An aspartate sits on a loop just ahead of a strand, and two loops of a designed nanobody converge on it. It belongs to our target, a cyanovirin-N domain-containing protein from Aspergillus, possibly shown here as a single domain.

The target sequence: MIPFKQIQLLTALVAIAPSVLADCTLSLGYTRTQNPIGGGDNTYTCTASLDYGDGRMDTLDTECNHVTRDSCYNSQLQWRICVTTNSDLSDGYVDYSAEHRDFNEDGCTKDKWATISGDGATTKCTFPC

The starting nanobody: EVQLVESGGGLVRAGGSLRLSCAASLRGSSSRYARMGWFRQDPGKEREFVAAINRFGNSTSYPDSVKGRFTISKDNARNAVYLQMNNLKPEDTAVYYCAVMRRFSSDPEDVDYWGQGTQVTVSS

Here is the predicted structure of the unmutated complex.
Amino acid sequence: MIPFKQIQLLTALVAIAPSVLADCTLSLGYTRTQNPIGGGDNTYTCTASLDYGDGRMDTLDTECNHVTRDSCYNSQLQWRICVTTNSDLSDGYVDYSAEHRDFNEDGCTKDKWATISGDGATTKCTFPC
Amino acid sequence: EVQLVESGGGLVRAGGSLRLSCAASLRGSSSRYARMGWFRQDPGKEREFVAAINRFGNSTSYPDSVKGRFTISKDNARNAVYLQMNNLKPEDTAVYYCAVMRRFSSDPEDVDYWGQGTQVTVSS
Repeated sequence: MIPFKQIQLLTALVAIAPSVLADCTLSLGYTRTQNPIGGGDNTYTCTASLDYGDGRMDTLDTECNHVTRDSCYNSQLQWRICVTTNSDLSDGYVDYSAEHRDFNEDGCTKDKWATISGDGATTKCTFPC
Repeated sequence: EVQLVESGGGLVRAGGSLRLSCAASLRGSSSRYARMGWFRQDPGKEREFVAAINRFGNSTSYPDSVKGRFTISKDNARNAVYLQMNNLKPEDTAVYYCAVMRRFSSDPEDVDYWGQGTQVTVSS
């Protein structure tokens, strides 16, 4: 019976042996585009993505109701990645297995920007995976 | 360094309402990560997840069995969480426990701290 943990050494072009733990980077982001002329409606675009540190990248979720709220994400990793966050991604934390990363401590970086046409934020947290 | 004190339990007729309160003393590093919630337990069974709210108050979760009838909320100034229980049914009869956990989970094994419990009894 094939175990559900089939972490075989990939092979292909990026067949770098699985050796030491890689660092994964989880990126959470939103962009709000503001219509300055008519009703004032905002358009939000959100992304949760994972860089595995070995050339692979995944988009885990694009629903803003997930990305800017508490959510757990499935990925190619063995365990789910769970995030607690406030609505603008400025405070919160990531849990993966025994790893814990606070948005406001070492291991996470935040970027925030604003223009007359919109604003956005990105929070990135790195953990061994 | 966490103490949880539940109150507000009691006897109520089916269809009635109760509001449970949990006062928390969260000190040190536990206060930054405290996801709080409620579990309930029938004698001889495992504790069952009822509701949770994150430390910011912007995310709540409920199992289908109580969704739409129960509402969790929090008062950060008082370090307290509340469970408003409406349209109570006899099957809601249980001991209700306040809980603190750092992980996003509904598994009672992931709870870091438990209260002592408050009895809720719903009569037909």

Every structure and outcome here is a computer prediction, and nothing has been measured in an assay. Numbering runs sequentially along each chain, without an antibody scheme.

That aspartate is the target's Asp70. The nanobody's CDR2 loop touches it and reaches across Thr84, Thr85, Asn86, Asp91 and Gly92. CDR1 lies near the target's Tyr93 and His100, while CDR3 runs from Tyr93 to Cys72 and Cys82. Each candidate mutates the baseline, meaning the best nanobody so far, and a candidate that fails to beat it is set aside.

We begin in CDR3 with arginine 102 to proline, and what it does to predicted binding is weaken it. The nanobody's Arg102 makes a backbone hydrogen bond to the target's Tyr93, whereas the mutant finds no reliable pose. Proline lacks a backbone NH and restricts the loop's shape, either of which could disrupt that bond.

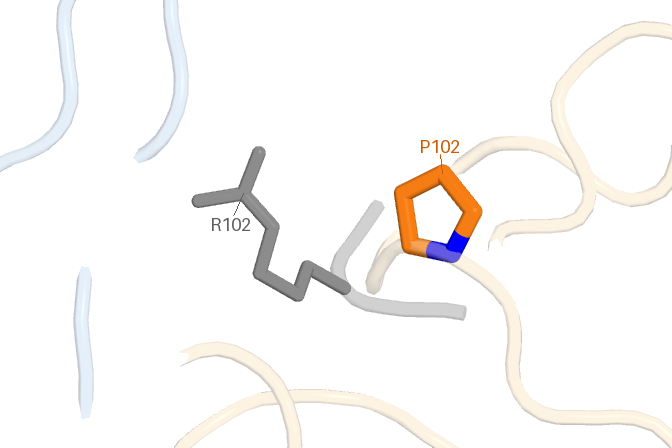
Arginine 102 to proline on the baseline pose, with the old side chain gray and the new one orange; target residues, blue in the close-ups, are too distant to appear. These views use one predicted model apiece and draw its polar contacts as dashes; the discussion ignores those that don't recur across predictions.

Next is phenylalanine 56 to tyrosine, in CDR2. The predicted verdict: a loss. Phe56 rests against the target's Thr84, Thr85, Asn86, Asp91 and Gly92, but with tyrosine the complex becomes uncertain. The only addition is a hydroxyl at the ring's tip, which may lack room or a partner.

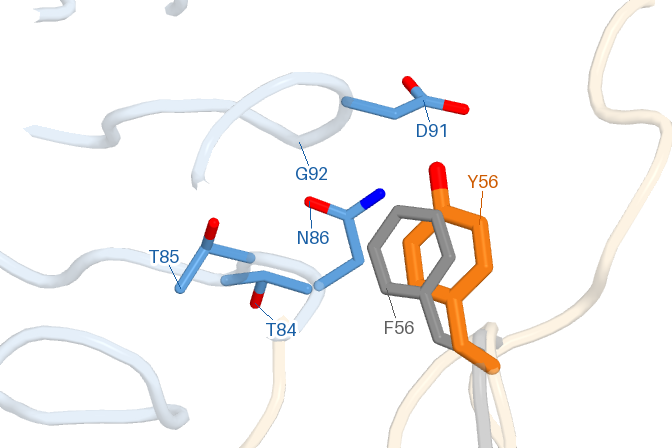
Phenylalanine 56 to tyrosine on the baseline pose, beside target Thr84, Asn86 and Asp91.

Judged against the baseline, arginine 102 to tryptophan leaves predicted binding about the same. The backbone bond to the target's Tyr93 fades to a glancing contact, while the nanobody's Arg35 gains a hydrogen bond to the target's Thr84. The two may offset each other. Position 102 seems to tolerate a very different side chain better than proline's constraint, but we keep arginine.

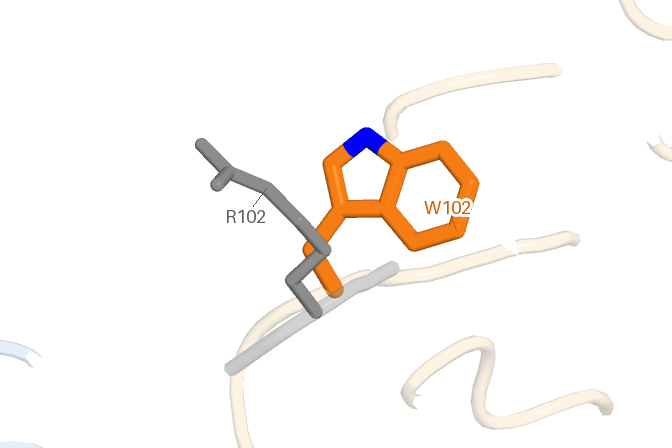
Arginine 102 to tryptophan, with no target residue near enough to draw.

In CDR1, what tyrosine 33 to arginine does is weaken predicted binding. Tyr33 packs against the target's Tyr93, His100 and Asp102, hydrogen-bonds to Asp102, and bonds to Tyr93 through its own backbone. Arginine could in principle pair with the aspartate, yet no dependable pose emerges. A flexible, charged chain is probably a poor substitute for the flat ring.

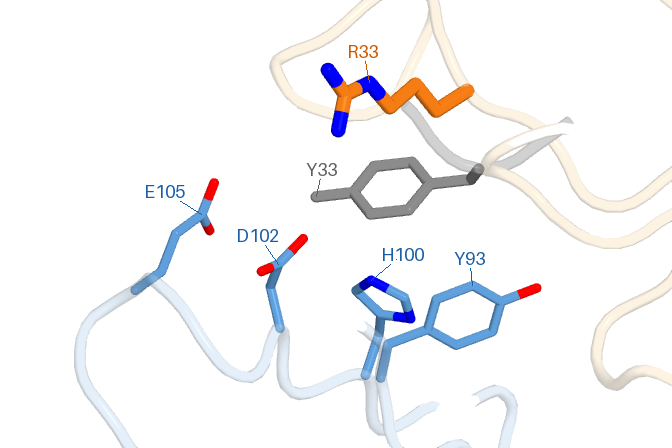
Tyrosine 33 to arginine, with target Tyr93, His100, Asp102 and Glu105.

Serine 59 to alanine, in CDR2, comes out as a predicted loss. Ser59 nestles against the target's Asp70 and hydrogen-bonds to its backbone. Alanine removes only the hydroxyl, and the docking is no longer convincing, which suggests that this small polar group helps position the loop.

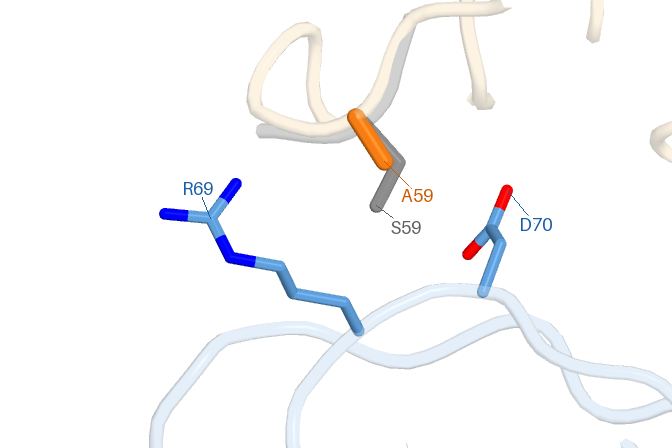
Serine 59 to alanine on the baseline pose, beside target Arg69 and Asp70.

Compared with the baseline, phenylalanine 104 to aspartate diminishes predicted binding. This CDR3 ring covers the target's Asp70, Ser71, Cys72 and Cys82, and the mutant has no trustworthy pose. Aspartate takes away a nonpolar surface and brings a negative charge toward Asp70, both plausible costs.

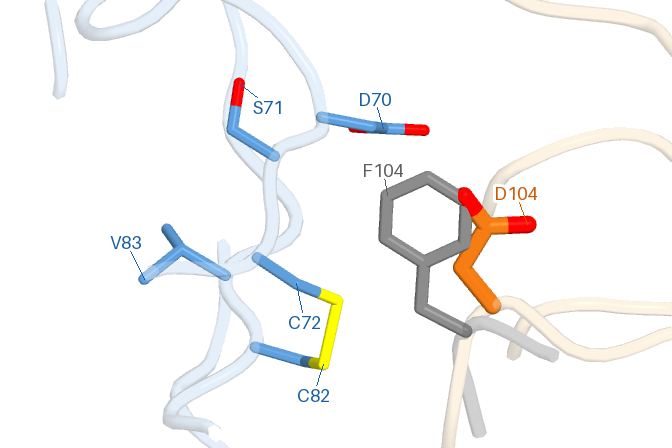
Phenylalanine 104 to aspartate, with target Asp70, Ser71, Cys72 and Cys82.

What the opposite charge, phenylalanine 104 to arginine, does to predicted binding is also weaken it. The ring's packing again gives way to an uncertain complex, even though arginine could complement the target's Asp70. With both charges failing, the likelier lesson is that the patch around the cysteines prefers a nonpolar cover.

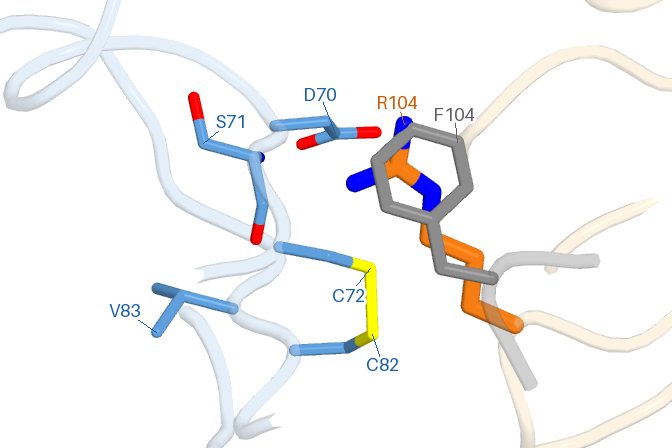
Phenylalanine 104 to arginine, with target Asp70, Ser71, Cys72 and Cys82.

Back in CDR1, we try tyrosine 33 to isoleucine. The computed verdict: a loss. No secure arrangement replaces the contacts with the target's Tyr93, His100 and Asp102. Isoleucine is hydrophobic but has neither a flat face nor a hydroxyl, so greasiness alone appears insufficient.

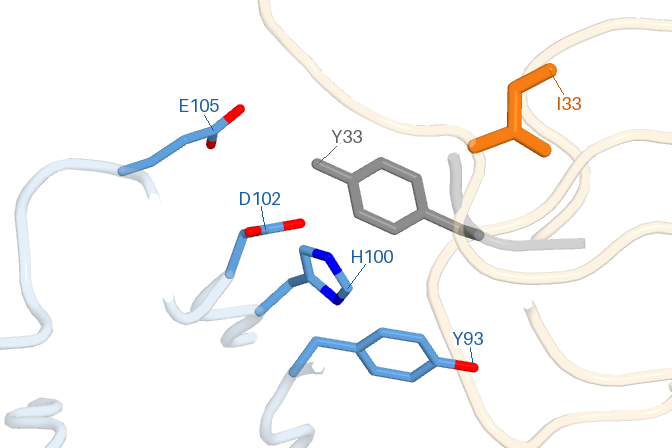
Tyrosine 33 to isoleucine, with target Tyr93, His100 and Asp102.

Set against the baseline, asparagine 54 to tyrosine lowers predicted binding. Asn54, in CDR2, packs against the target's Asp70 and hydrogen-bonds to it. The mutant cannot be placed with confidence, perhaps because a long ring crowds a space that suits a compact amide.

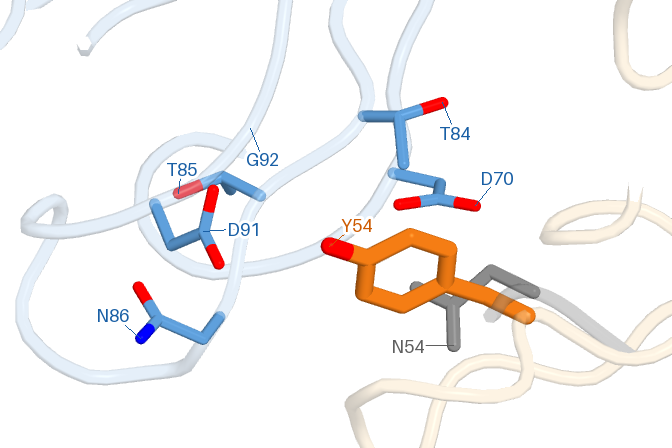
Asparagine 54 to tyrosine on the baseline pose, near target Asp70, Thr84 and Thr85.

The effect of tyrosine 33 to glycine is to weaken predicted binding. Glycine could still make the backbone bond to the target's Tyr93, but it offers nothing to pack against His100 and loosens the loop. The pose is left in doubt. Together, the substitutions here suggest that the tyrosine side chain itself matters in this baseline.

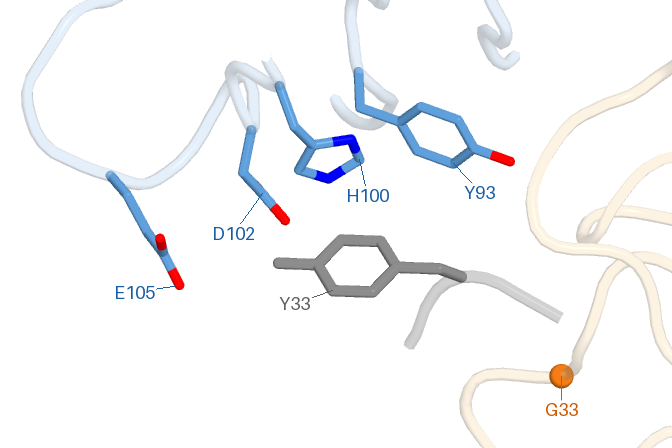
Tyrosine 33 to glycine on the baseline pose, near target Tyr93, His100 and Asp102.

Now comes phenylalanine 56 to tryptophan. The predicted verdict: a gain. Trp56 lies on the same target residues as before, Thr84, Thr85, Asn86, Asp91 and Gly92. The nanobody's Tyr33 also picks up packing on Asp91 and Gly92 and a hydrogen bond to Asp91. The broader ring may cover this surface more fully, so tyrosine's trouble was probably not size alone. This candidate becomes the baseline.

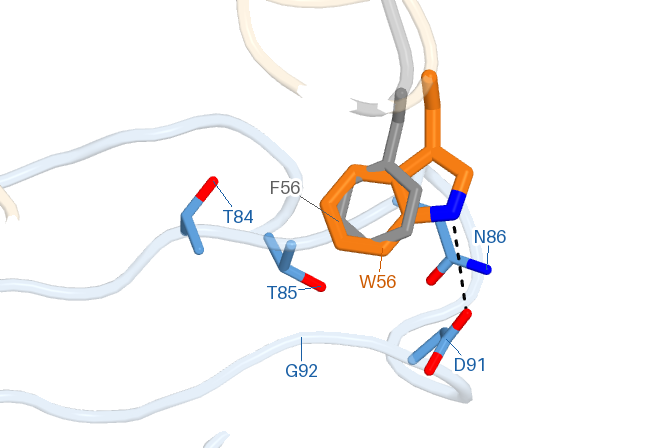
Phenylalanine 56 to tryptophan, with target Thr84, Thr85, Asn86, Asp91 and Gly92.

Judged against this baseline, arginine 32 to phenylalanine together with arginine 35 to valine sharply diminishes predicted binding. In CDR1, Arg32 forms a salt bridge with the target's Asp102, while Arg35 only grazes the target's Asp70, Thr84 and Tyr93. The double mutant has no credible pose. Removing two positive charges beside an acidic surface could explain it, though we cannot apportion the blame.

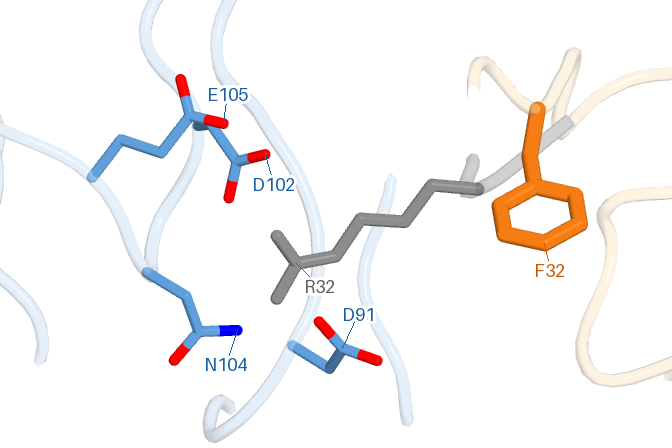
Arginine 32 to phenylalanine on the baseline pose, near target Asp91, Asp102 and Glu105.

What methionine 101 to phenylalanine and phenylalanine 104 to isoleucine jointly do to predicted binding is strengthen it. Position 101, in CDR3, makes no lasting target contact before or after. Ile104 keeps the target's Asp70 and Cys72 and adds Ser71, but gives up this baseline's packing on Cys82, Val83, Thr84 and Tyr93 and a backbone bond to Asp95.

Elsewhere on the nanobody, Tyr33 loses its recent contacts with Asp91 and Gly92. Asn54 gains a hydrogen bond to the backbone of the target's Thr85, and Asn58 bonds to the backbone of Thr68 and packs on Asn86. A smaller nonpolar residue at 104 may let CDR2 settle closer, but neither mutation is tested alone. Both enter the baseline.

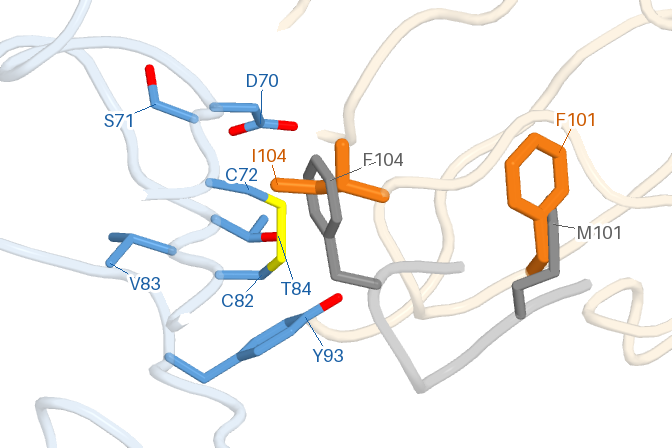
Methionine 101 to phenylalanine and phenylalanine 104 to isoleucine, with target Asp70, Ser71, Cys72 and Cys82.

Further along CDR3 is serine 106 to threonine. The computed verdict: a gain, and we carry it forward. Neither residue holds a steady contact with the target, so the contacts do not explain the result. Threonine's branched side chain might steady the loop, but that is a guess.

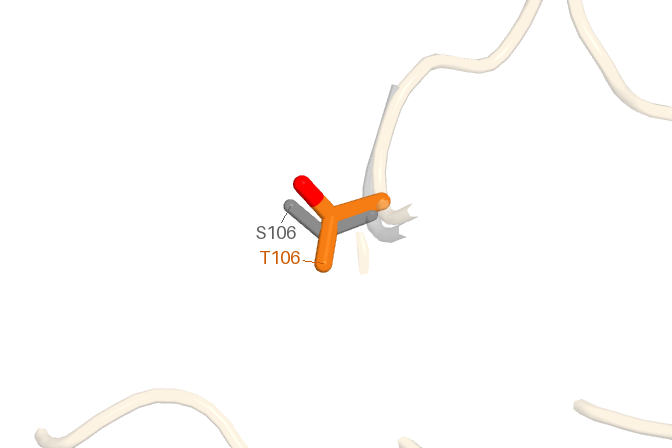
Serine 106 to threonine, with no target residue close enough to show.

Relative to the baseline, asparagine 58 to histidine greatly reduces predicted binding. Asn58, in CDR2, hydrogen-bonds to the target's Ser87 and the backbones of Thr68 and Thr85, packs on Asn86, and uses its own backbone to bond to Arg69. With histidine, no clear pose survives. Its ring can donate and accept hydrogen bonds too, but probably not with the geometry of the smaller amide.

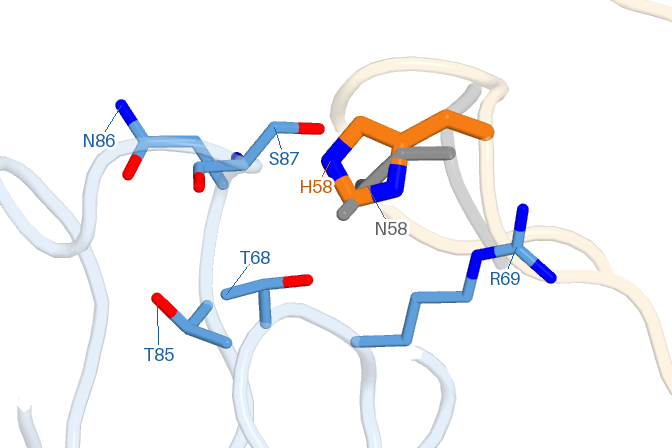
Asparagine 58 to histidine on the baseline pose, with target Thr68, Arg69, Thr85, Asn86 and Ser87.

What asparagine 54 to arginine plus isoleucine 104 to tyrosine does to predicted binding is weaken it severely. Asn54 bridges the target's Asp70 and the backbone of Thr85, and Ile104 sits on Asp70, Ser71 and Cys72. The mutant's placement is unreliable. Both replacements are larger and may crowd Asp70, though either could be responsible alone.

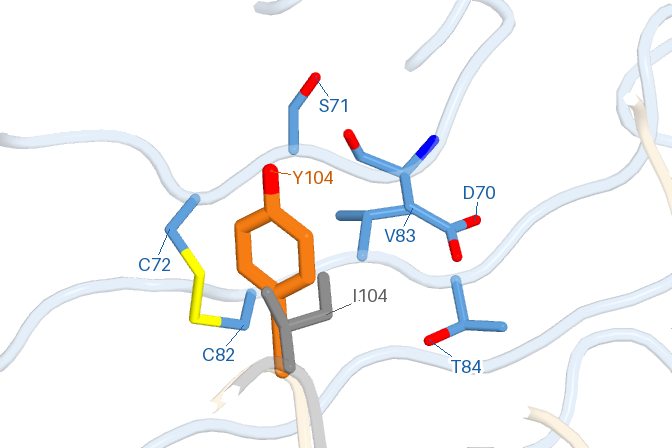
Isoleucine 104 to tyrosine on the baseline pose, with target Asp70, Ser71, Cys72 and Cys82.

We return to CDR2 with tryptophan 56 to tyrosine. The predicted verdict: a heavy loss. Tryptophan's packing on the target's Thr84, Thr85, Asn86, Asp91 and Gly92 gives way to an unresolved complex. Tyrosine has now lost to both other aromatics, which strengthens the suspicion that its hydroxyl fits poorly.

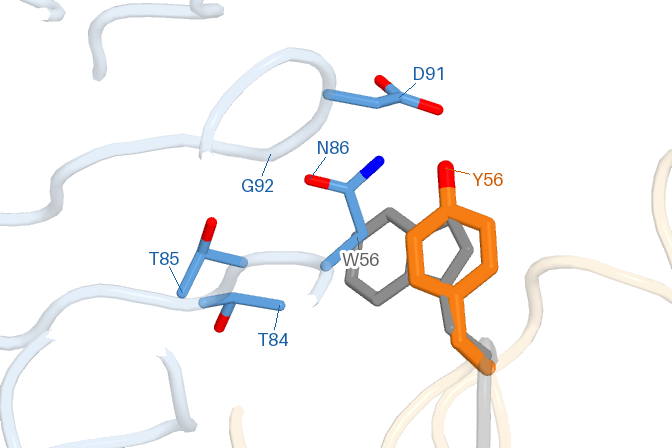
Tryptophan 56 to tyrosine on the baseline pose, beside target Thr84, Asn86 and Asp91.

Judged against the baseline, arginine 32 to lysine improves predicted binding. By now Arg32 merely brushes the target's Tyr93, and lysine does the same, while the nanobody's Arg35 loses a hydrogen bond to the target's Thr84. The positive charge is preserved, but nothing in these contacts accounts for the gain. We keep the lysine.

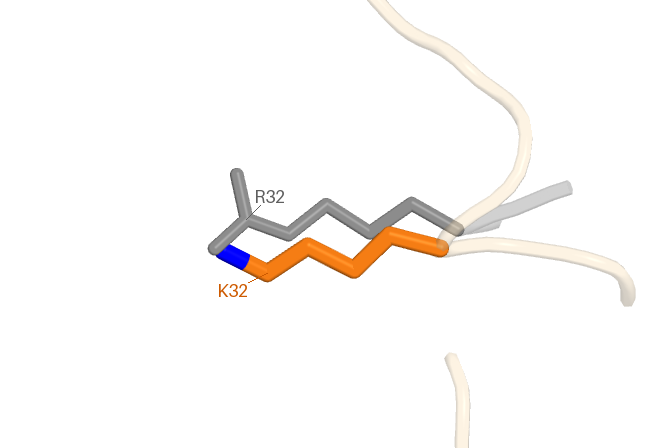
Arginine 32 to lysine, with no target residue within drawing range.

That candidate is the best overall. It carries Lys32, Trp56, Phe101, Ile104 and Thr106, has a confidently modelled interface, and is predicted to bind far better than the starting nanobody.

Its sequence: EVQLVESGGGLVRAGGSLRLSCAASLRGSSSKYARMGWFRQDPGKEREFVAAINRWGNSTSYPDSVKGRFTISKDNARNAVYLQMNNLKPEDTAVYYCAVFRRISTDPEDVDYWGQGTQVTVSS

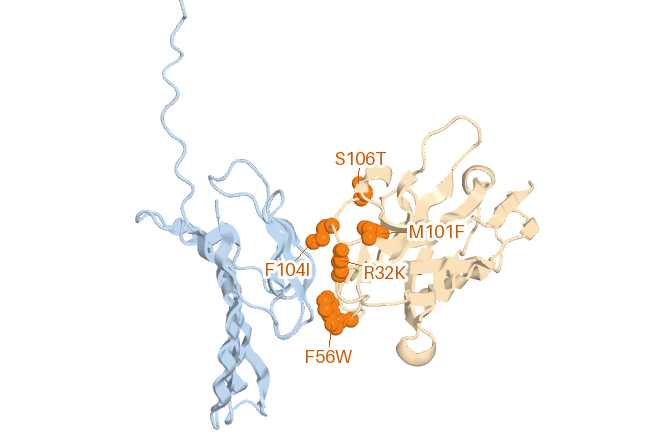
The final complex, with the target pale blue, the nanobody pale orange and the mutated side chains as orange spheres.

For this target, the predictions favor an interface carried largely by CDR2. They call for small polar residues, Asn54 and Ser59, against the target's Asp70, and for Asn58 to link the stretches around Thr68 and Thr85. Position 56 does best with tryptophan, which in the final model also hydrogen-bonds to the target's Asp91. Position 104 suits a nonpolar side chain over the target's Ser71 and Cys72.

Positive charges complement the acidic surface: in the final model, the nanobody's Arg35, Arg55 and Arg102 pair with the target's Asp70, Asp91 and Asp95, respectively. The target's Tyr93 takes backbone hydrogen bonds from the nanobody's Ala34 and Arg102. The nanobody's Tyr33 is no longer a main contact, but it seems worth keeping, since every early replacement fares worse.

The predictions argue against proline at 102, charge at 104, bulk at 54, tyrosine at 56, histidine at 58, losing the hydroxyl at 59, and making 32 and 35 nonpolar together. Away from the main contacts, they favor the conservative choices of lysine at 32 and threonine at 106, for reasons the interface does not reveal.